# Shaping a nanobody against a GCN5 N-acetyltransferase

The target was N-acetyltransferase GCN5 from Micromonosporaceae.

Target sequence: MTFEIRPAGPADGRAIAEVHRETWAATYTRWIPDVVAAYDVDRSAENWANEAAADSGHLMVAESDGTVLGFACSGPARGDDVDGAGEVYAIYVRPDRHGGGIGRALMADALGWMAGLGQPECILWVVEQSTRSRAFYESVGFRLDEGPGATEPWRGIMTVRYRRPLTKS

Starting nanobody, numbered sequentially rather than by an antibody scheme: EVQLVESGGGLVQPGGSLRLSCAASGFFLSYYNMSWVRQAPGKGLEWVSYIEAFIFLDNYADSVKGRFTISRDNSKNTLYLQMNSLRAEDTASYYCARLGHGSLTPEVWGQGTLVTVSS

Backbone model:
Amino acid sequence: MTFEIRPAGPADGRAIAEVHRETWAATYTRWIPDVVAAYDVDRSAENWANEAAADSGHLMVAESDGTVLGFACSGPARGDDVDGAGEVYAIYVRPDRHGGGIGRALMADALGWMAGLGQPECILWVVEQSTRSRAFYESVGFRLDEGPGATEPWRGIMTVRYRRPLTKS
Amino acid sequence: EVQLVESGGGLVQPGGSLRLSCAASGFFLSYYNMSWVRQAPGKGLEWVSYIEAFIFLDNYADSVKGRFTISRDNSKNTLYLQMNSLRAEDTASYYCARLGHGSLTPEVWGQGTLVTVSS
Repeated sequence: MTFEIRPAGPADGRAIAEVHRETWAATYTRWIPDVVAAYDVDRSAENWANEAAADSGHLMVAESDGTVLGFACSGPARGDDVDGAGEVYAIYVRPDRHGGGIGRALMADALGWMAGLGQPECILWVVEQSTRSRAFYESVGFRLDEGPGATEPWRGIMTVRYRRPLTKS
Repeated sequence: EVQLVESGGGLVQPGGSLRLSCAASGFFLSYYNMSWVRQAPGKGLEWVSYIEAFIFLDNYADSVKGRFTISRDNSKNTLYLQMNSLRAEDTASYYCARLGHGSLTPEVWGQGTLVTVSS
């Protein structure tokens, strides 16, 4: 399969929202079924279009022949103990396209962008019980953060922070 | 410097409407979970509404559901609270807050704007 990574534009809002909704349903329904059921694709499409238009972070899509297969959104890390780091806020690939290298390509693009800004490391947050997601992040060089700010509840389920260096000294 | 500055409060009659604004500076509002919290005179803090970054779900306290709408405009780095069908019990100082990554715990607060609903 061939695909390319490119910046999202406002016209991608619906496609991003559909990937987000589909992936959320596949990933989180067992834990937060009411949140998944409440996901409003039309509203989310508008919001993703606005994120793309704002150009305030790094919003990228994986595309093949005009079809968006996945996306990633990145920017400055959130948290006092990770000042100066970058963060992958979201990375999702359509469930029927897993295993084709799209997730790794989106991550490589995000990490390259952060390294280009001179950021020393990247963080992300993941649901503690999501063994598939954690295994993926570990496979691309992230390690579980065991520091005191590195766990946080989200909608009644625990999230954990992962970190990865971006430069070697 | 990270700052949140609320505006738009005032005196309004029952049944009226107001729109509160919260201008953010020193960070990009689109990356953070954001909330409105209010404090009626002599009372504790009461959560009103929040909007999550990236999943764009907005949530409301039962007391305001159907009457209040949280929104944001990323191009202006501004959070809004549209308040319709106001009641005397909505009288409070309204605060904008930046929340932690996955928690509903406020980390940065604005100064507040007073809303008074009175005949």

All structures and binding outcomes here were computed, and none was measured in the lab.

## CDR2 and its neighbours

Round 1 made the replacements F54->I + F56->S in the binder's CDR2 loop. F54 had rested against the target's W48 and Y89, and F56 against its S44, N47 and W48. The variant was predicted to bind far worse than the starting design, which served as the reference. No reliable pose emerged, so new contacts could not be read, but losing both rings probably left too little bulk around the target's W48.

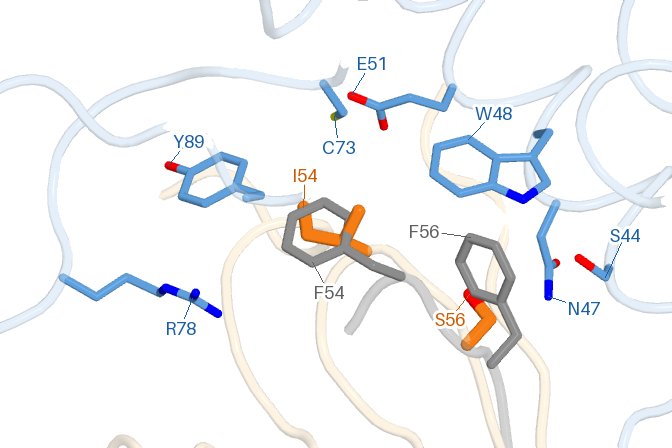
F54->I + F56->S near target residues N47, W48 and Y89, with old side chains in gray, new ones in orange and the target's residues in blue. Each close-up shows one of several predicted models, with close polar atoms joined by dashes; some don't hold up in repeat predictions, and the text doesn't count them.

Round 2 tried Y31->E + F56->I. In CDR1, Y31 had leaned on the target's Y89 and hydrogen-bonded with its R78 and the backbone of its G57, while F56 lay along the target helix carrying W48. This pair was predicted to impair binding severely. Again the pose was uncertain, and either lost ring, or the added negative charge, could have been responsible.

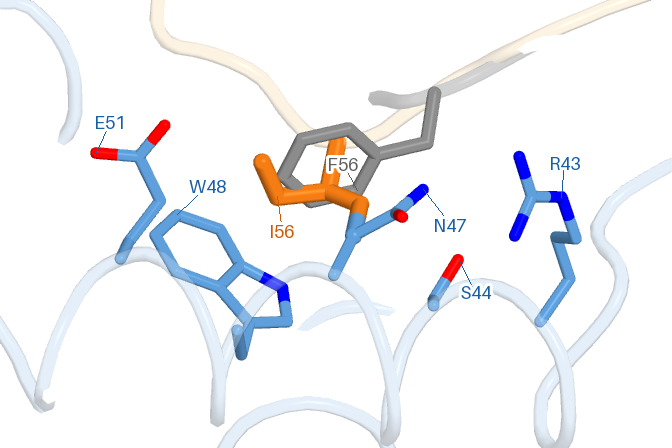
F56->I beside the target's S44, N47 and W48.

Round 3 combined Y50->H + I51->V + F56->K. Y50 had hydrogen-bonded to the target's R155, I51 had grazed its R43, and F56 had covered the same helix. The prediction was for worse binding. H50 only brushed R155, V51 made no lasting contact, and K56 reached N47 and W48 but not S44. The binder's Y31 and E52 also lost hydrogen bonds, suggesting a general loosening.

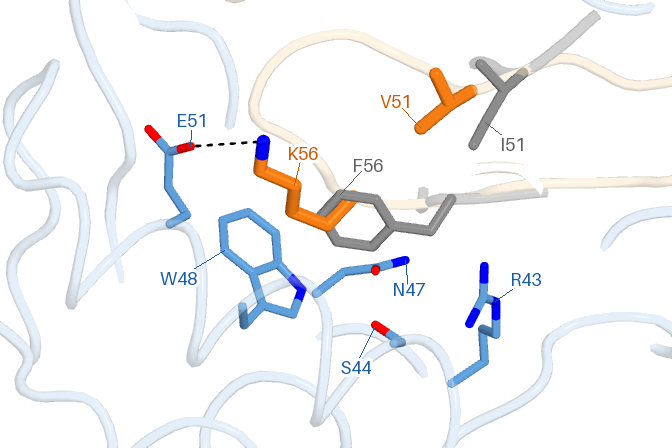
F56->K + I51->V with the target's R43, S44, N47 and W48.

Round 4 paired F54->Y + S103->R. F54 had sat against the target's W48 and Y89, and S103, in CDR3, had shared a backbone hydrogen bond with its P153. The design was predicted to bind worse. Y54 gained hydrogen bonds to the target's H20, R78 and Y89 but left W48, and R103 traded the backbone bond for a salt bridge with its E152. The new polar contacts apparently did not repay what was lost.

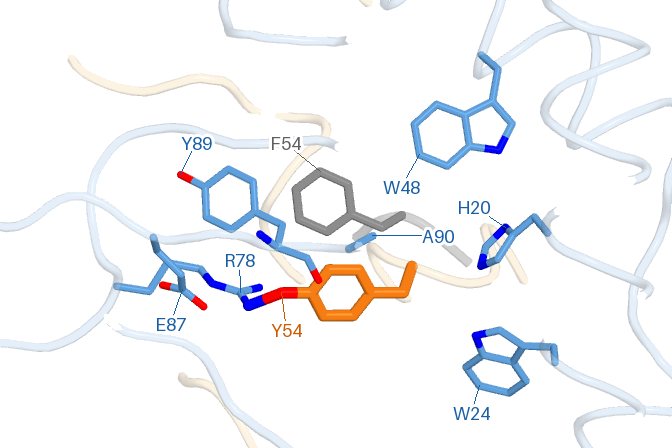
F54->Y among the target's H20, W48, R78 and Y89.

In round 5 came E52->V + F54->L. E52 had formed a salt bridge with the target's R155 and a hydrogen bond with its W154, and F54 had touched W48 and Y89. These replacements were predicted to impair binding. V52 had no steady partner, and L54 kept only Y89. Valine can neither pair with a charge nor accept a side-chain hydrogen bond, which plausibly explained part of the loss.

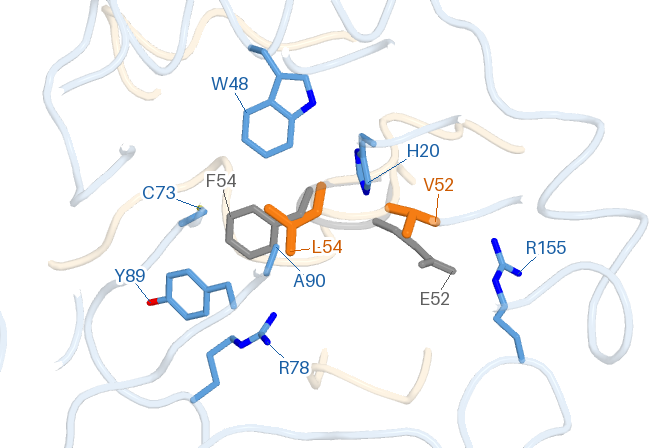
F54->L + E52->V near the target's W48, Y89 and R155.

## The CDR1 and CDR3 contacts

Round 6 introduced Y31->F + Y32->M. Y31 had contacted the target's G57, R78 and Y89, and Y32 had lain against R78. The variant was predicted to bind about as well as the reference. F31 lost the hydrogen bond to G57 but nestled among the target's E51, G57, C73 and Y89, while M32 still met R78. Neither hydroxyl seemed essential.

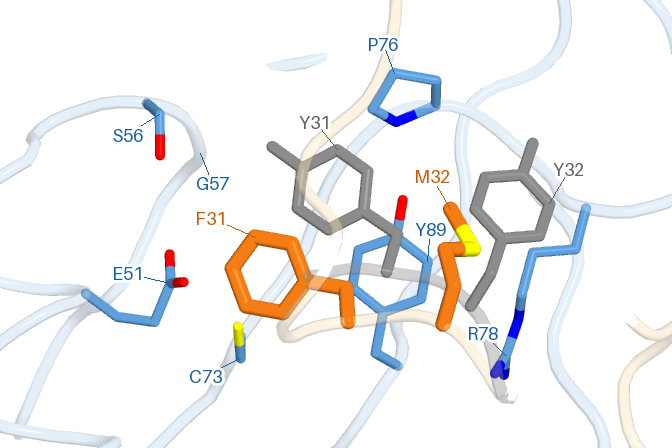
Y31->F + Y32->M with the target's E51, G57, R78 and Y89.

Round 7 moved to CDR3 with H101->Y + S103->D. H101 had rested on the target's W125, and S103 had bonded to the backbone of its P153. Predicted binding hardly changed. Y101 spread across the target's R78, W125 and E152, whereas D103 gave up the backbone bond and brought a negative charge near E152. A gain and a loss may have cancelled.

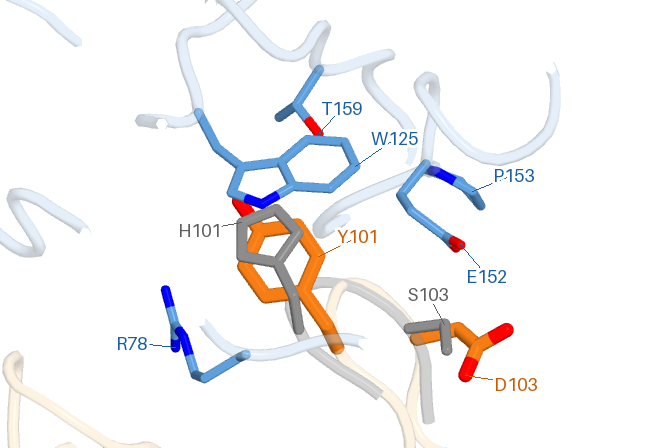
H101->Y + S103->D beside the target's W125, E152 and P153.

Round 8 tested F28->W + G100->A. F28 had touched the target's S56, and G100 had just skimmed its E152. The pair was predicted to leave binding much the same. W28 added a hydrogen bond to the backbone of the target's S56, and A100 made no stable contact. The larger ring evidently fitted without bringing a clear benefit.

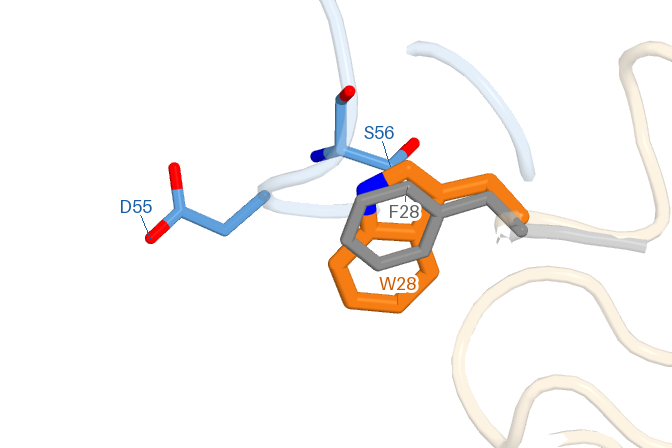
F28->W next to the target's D55 and S56.

## The tip of CDR2 and the surrounding loops

Round 9, still built on the starting design, made F54->M + I55->F. F54 had met the target's W48 and Y89, and I55 its H20 and W24. The result was predicted to bind worse. M54 touched C73 and Y89 but not W48, and F55 kept the same partners as before. The binder's L57 also slipped off the target's V35, so the loop may have been seated less well.

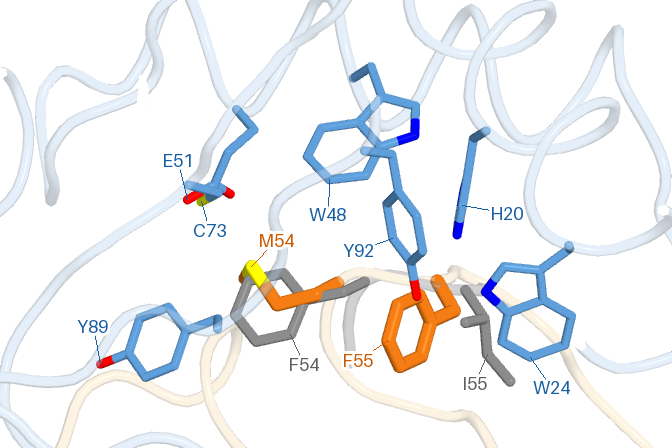
F54->M + I55->F among the target's H20, W24, W48 and Y89.

Round 10 brought F56->W + L57->I. F56 had lain along the target's S44, N47 and W48, and L57 against its V35 and A38. This design was predicted to bind better and became the reference. W56 kept those helix contacts and extended to the target's R43, also hydrogen-bonding to it through the binder's backbone. I57 made only glancing contacts, so the broader ring was the likelier contributor, although neither replacement was tested alone.

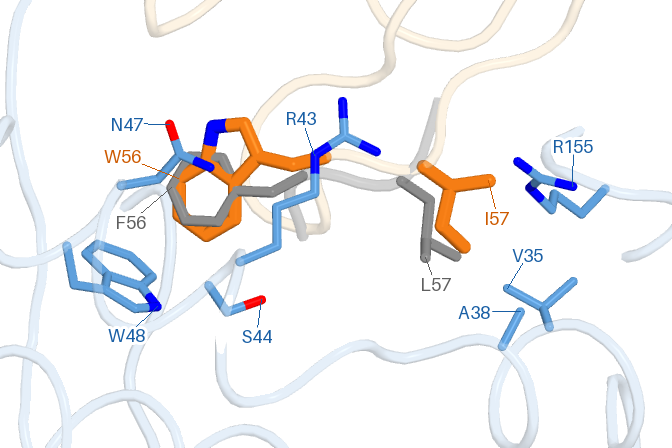
F56->W + L57->I with the target's V35, A38, R43, N47 and W48.

Round 11 spanned all three loops with Y31->H + Y50->R + G100->T. In the new reference, Y31 had contacted the target's E51, S56, G57, R78 and Y89, Y50 had scarcely reached its R155, and G100 had no steady partner. The combination was predicted to improve binding, and all three were carried forward.

H31 hydrogen-bonded to the target's E51 and Y89 and kept the backbone bond to R78, while the binder's F54 gained contact with E51 and C73. A smaller ring at 31 may have let both residues settle in. T100 only brushed the target's E152, and R50 placed a positive charge near its R155, so their contacts offered no obvious explanation.

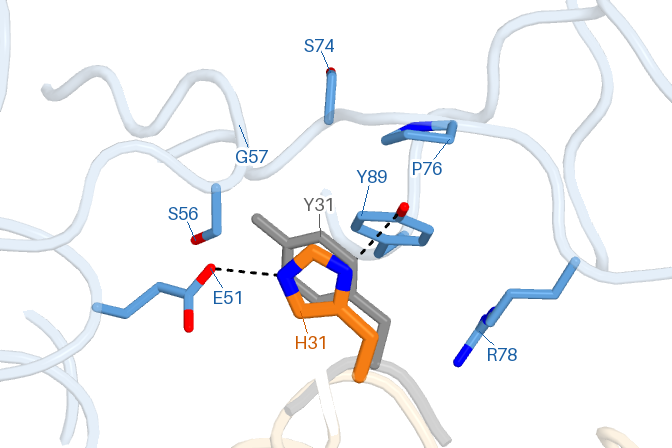
Y31->H beside the target's E51, S56, R78 and Y89.

## The patch around the target's W48, E51 and Y89

Round 12 applied F54->L + W56->M. F54 had now been touching the target's W48, E51, C73 and Y89, and W56 had lain against its R43 with backbone hydrogen bonds involving D40 and S44. Binding was predicted to be far worse. L54 retained only W48 and Y89, and M56 contacted R43 and N47 but lost the D40 and S44 bonds. Flexible methionine was probably a poor substitute for the broad ring, especially with position 54 shrinking too.

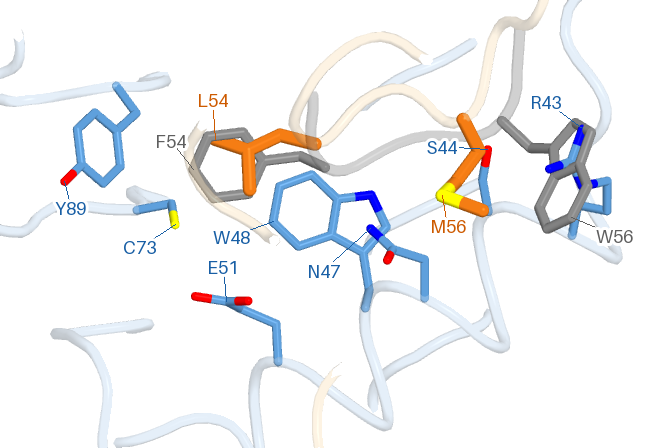
F54->L + W56->M near the target's R43, N47, W48 and Y89.

Round 13 tried F54->W + S103->L. F54 had occupied the same patch, and S103 had made backbone hydrogen bonds with the target's E152 and P153. The pair was predicted to impair binding. W54 kept the patch and added a hydrogen bond to E51, but the neighbouring I55 lost the target's H20 and S44. L103 touched P153 without either bond. Crowding at 54 or a looser CDR3 could each have accounted for this.

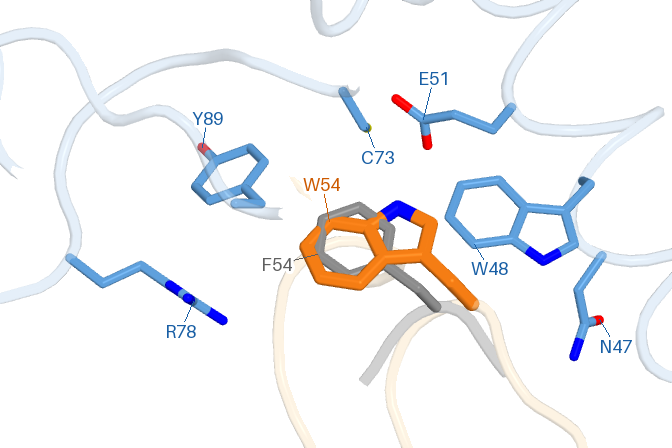
F54->W among the target's W48, E51, C73 and Y89.

Round 14 made H31->Y + F54->Y. H31 had hydrogen-bonded to the target's E51 and Y89, and F54 had lain against both, along with W48 and C73. The variant was predicted to bind much worse. Y31 lost the bond to Y89 and took up contact with C73, while Y54 left W48, E51 and C73. The tyrosines may have competed for limited room.

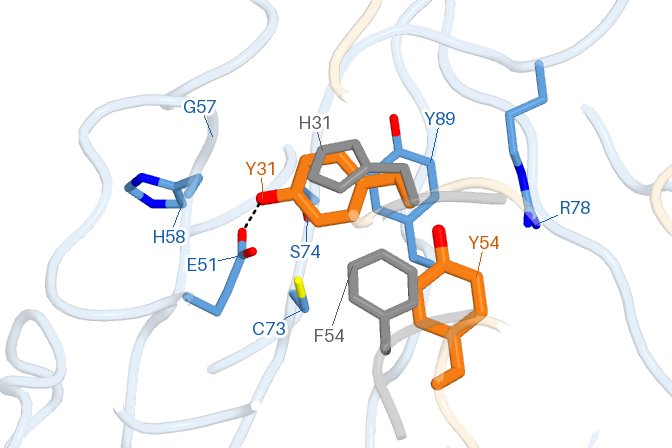
H31->Y + F54->Y with the target's E51, C73, R78 and Y89.

Round 15 placed F28->D + S30->D in CDR1. F28 had leaned on the target's S56, and S30 had hydrogen-bonded to its E51. The design was predicted to bind worse. D28 still touched the target's S56, but D30 replaced the hydrogen bond with a negative charge next to E51. Repulsion was a likely cause, since the target presents both E51 and D55 on this side.

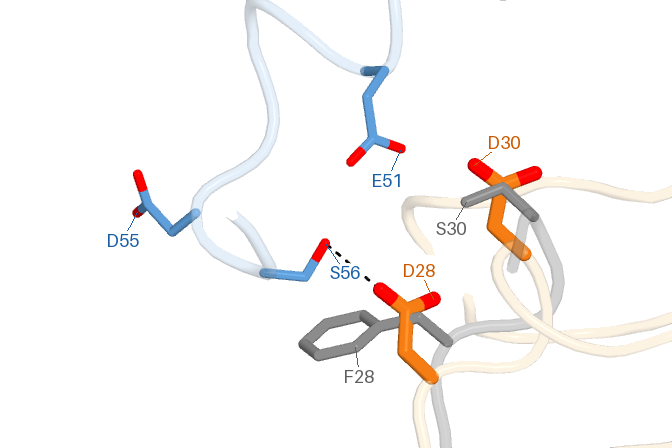
F28->D + S30->D near the target's E51, D55 and S56.

Round 16 combined R50->G + F54->Y. R50 had sat close to the target's R155, and F54 against its W48, E51, C73 and Y89. These replacements were predicted to impair binding sharply. G50 made no lasting contact, and Y54 kept the whole patch, though the binder's I55 lost the target's Y39 and S44. The contacts did not explain so large a drop. Glycine may have weakened the support for CDR2, and tyrosine at 54 had accompanied a decline each time it appeared.

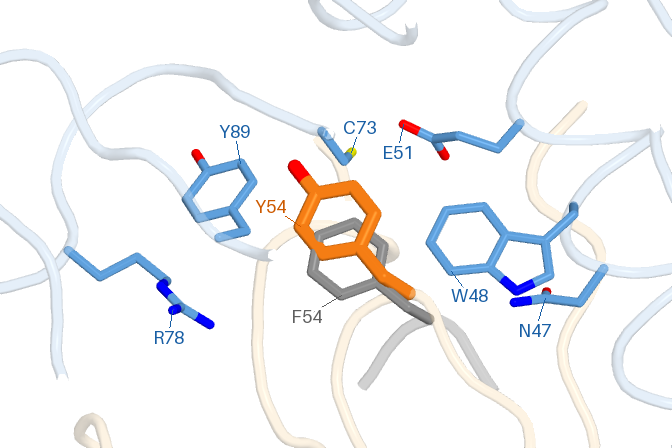
F54->Y beside the target's N47, W48, E51 and Y89.

Round 17 paired S30->N + F54->L. S30 had hydrogen-bonded to the target's E51, and F54 had filled the adjoining patch. The variant was predicted to bind better and took over as the reference. N30 bonded to both N47 and E51 on the target. L54 held W48, C73 and Y89, and both its backbone and the binder's framework residue R72 bonded to N47. This polar network probably helped. Leucine had appeared in poorer designs too, so its value seemed to depend on the accompanying replacements.

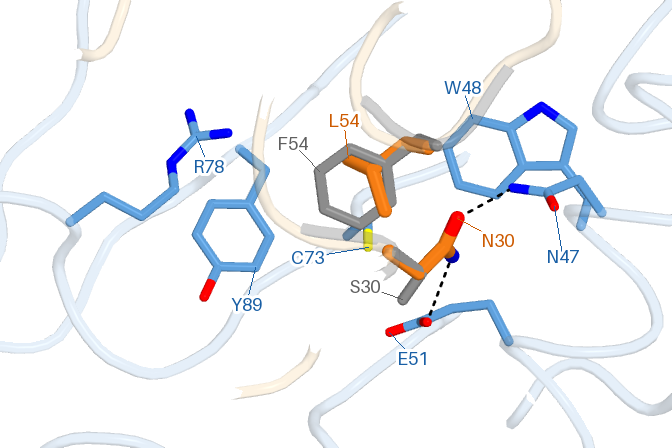
F54->L + S30->N with the target's N47, W48, E51 and Y89.

Round 18 tested L54->F + L104->G. L54 had touched the target's W48, C73 and Y89, while L104 had no steady partner. The design was predicted to bind about equally well, and the reference was kept. F54 preserved the backbone bond to N47 and regained E51, and G104 stayed out of contact. With either side chain apparently acceptable at 54, N30 looked the likelier source of the preceding gain.

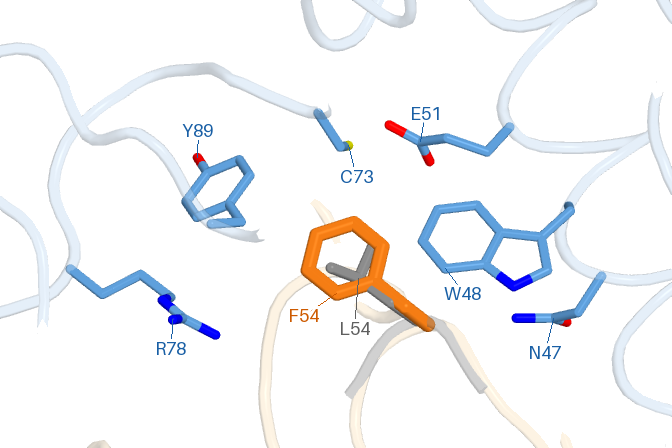
L54->F among the target's N47, W48, C73 and Y89.

## What the target wants from a binder

The best design came from round 17 and carried S30->N + Y31->H + Y50->R + F54->L + F56->W + L57->I + G100->T. It was predicted to bind far better than the start, with a confidently modelled interface.

Final sequence: EVQLVESGGGLVQPGGSLRLSCAASGFFLNHYNMSWVRQAPGKGLEWVSRIEALIWIDNYADSVKGRFTISRDNSKNTLYLQMNSLRAEDTASYYCARLTHGSLTPEVWGQGTLVTVSS

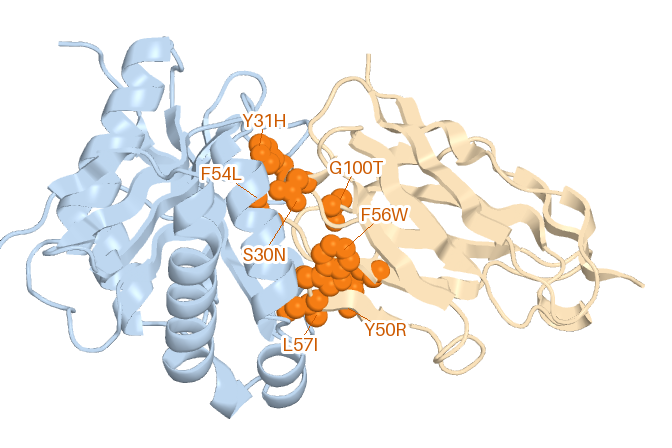
The final complex, with the target in pale blue, the binder in pale orange and side chains that differ from the start as orange spheres.

The predictions favored a hydrophobic CDR2 tip. That meant leucine or phenylalanine at binder position 54 against the target's W48, C73 and Y89, isoleucine at 55 against its H20 and W24, and a large aromatic, preferably tryptophan, at 56 along the helix carrying R43.

Around that core they favored compact hydrogen-bonding residues, with the binder's N30 and H31 meeting the target's N47, E51 and Y89. They also favored keeping the binder's E52 paired with the target's W154 and R155, and its S103 bonded to E152 and P153.

Designs were predicted to fare worse with nonaromatic residues at binder position 56, tyrosine or tryptophan at 54, acidic residues in CDR1, glycine at 50 or valine at 52. Because every round changed several residues at once, these preferences remain inferences from combinations.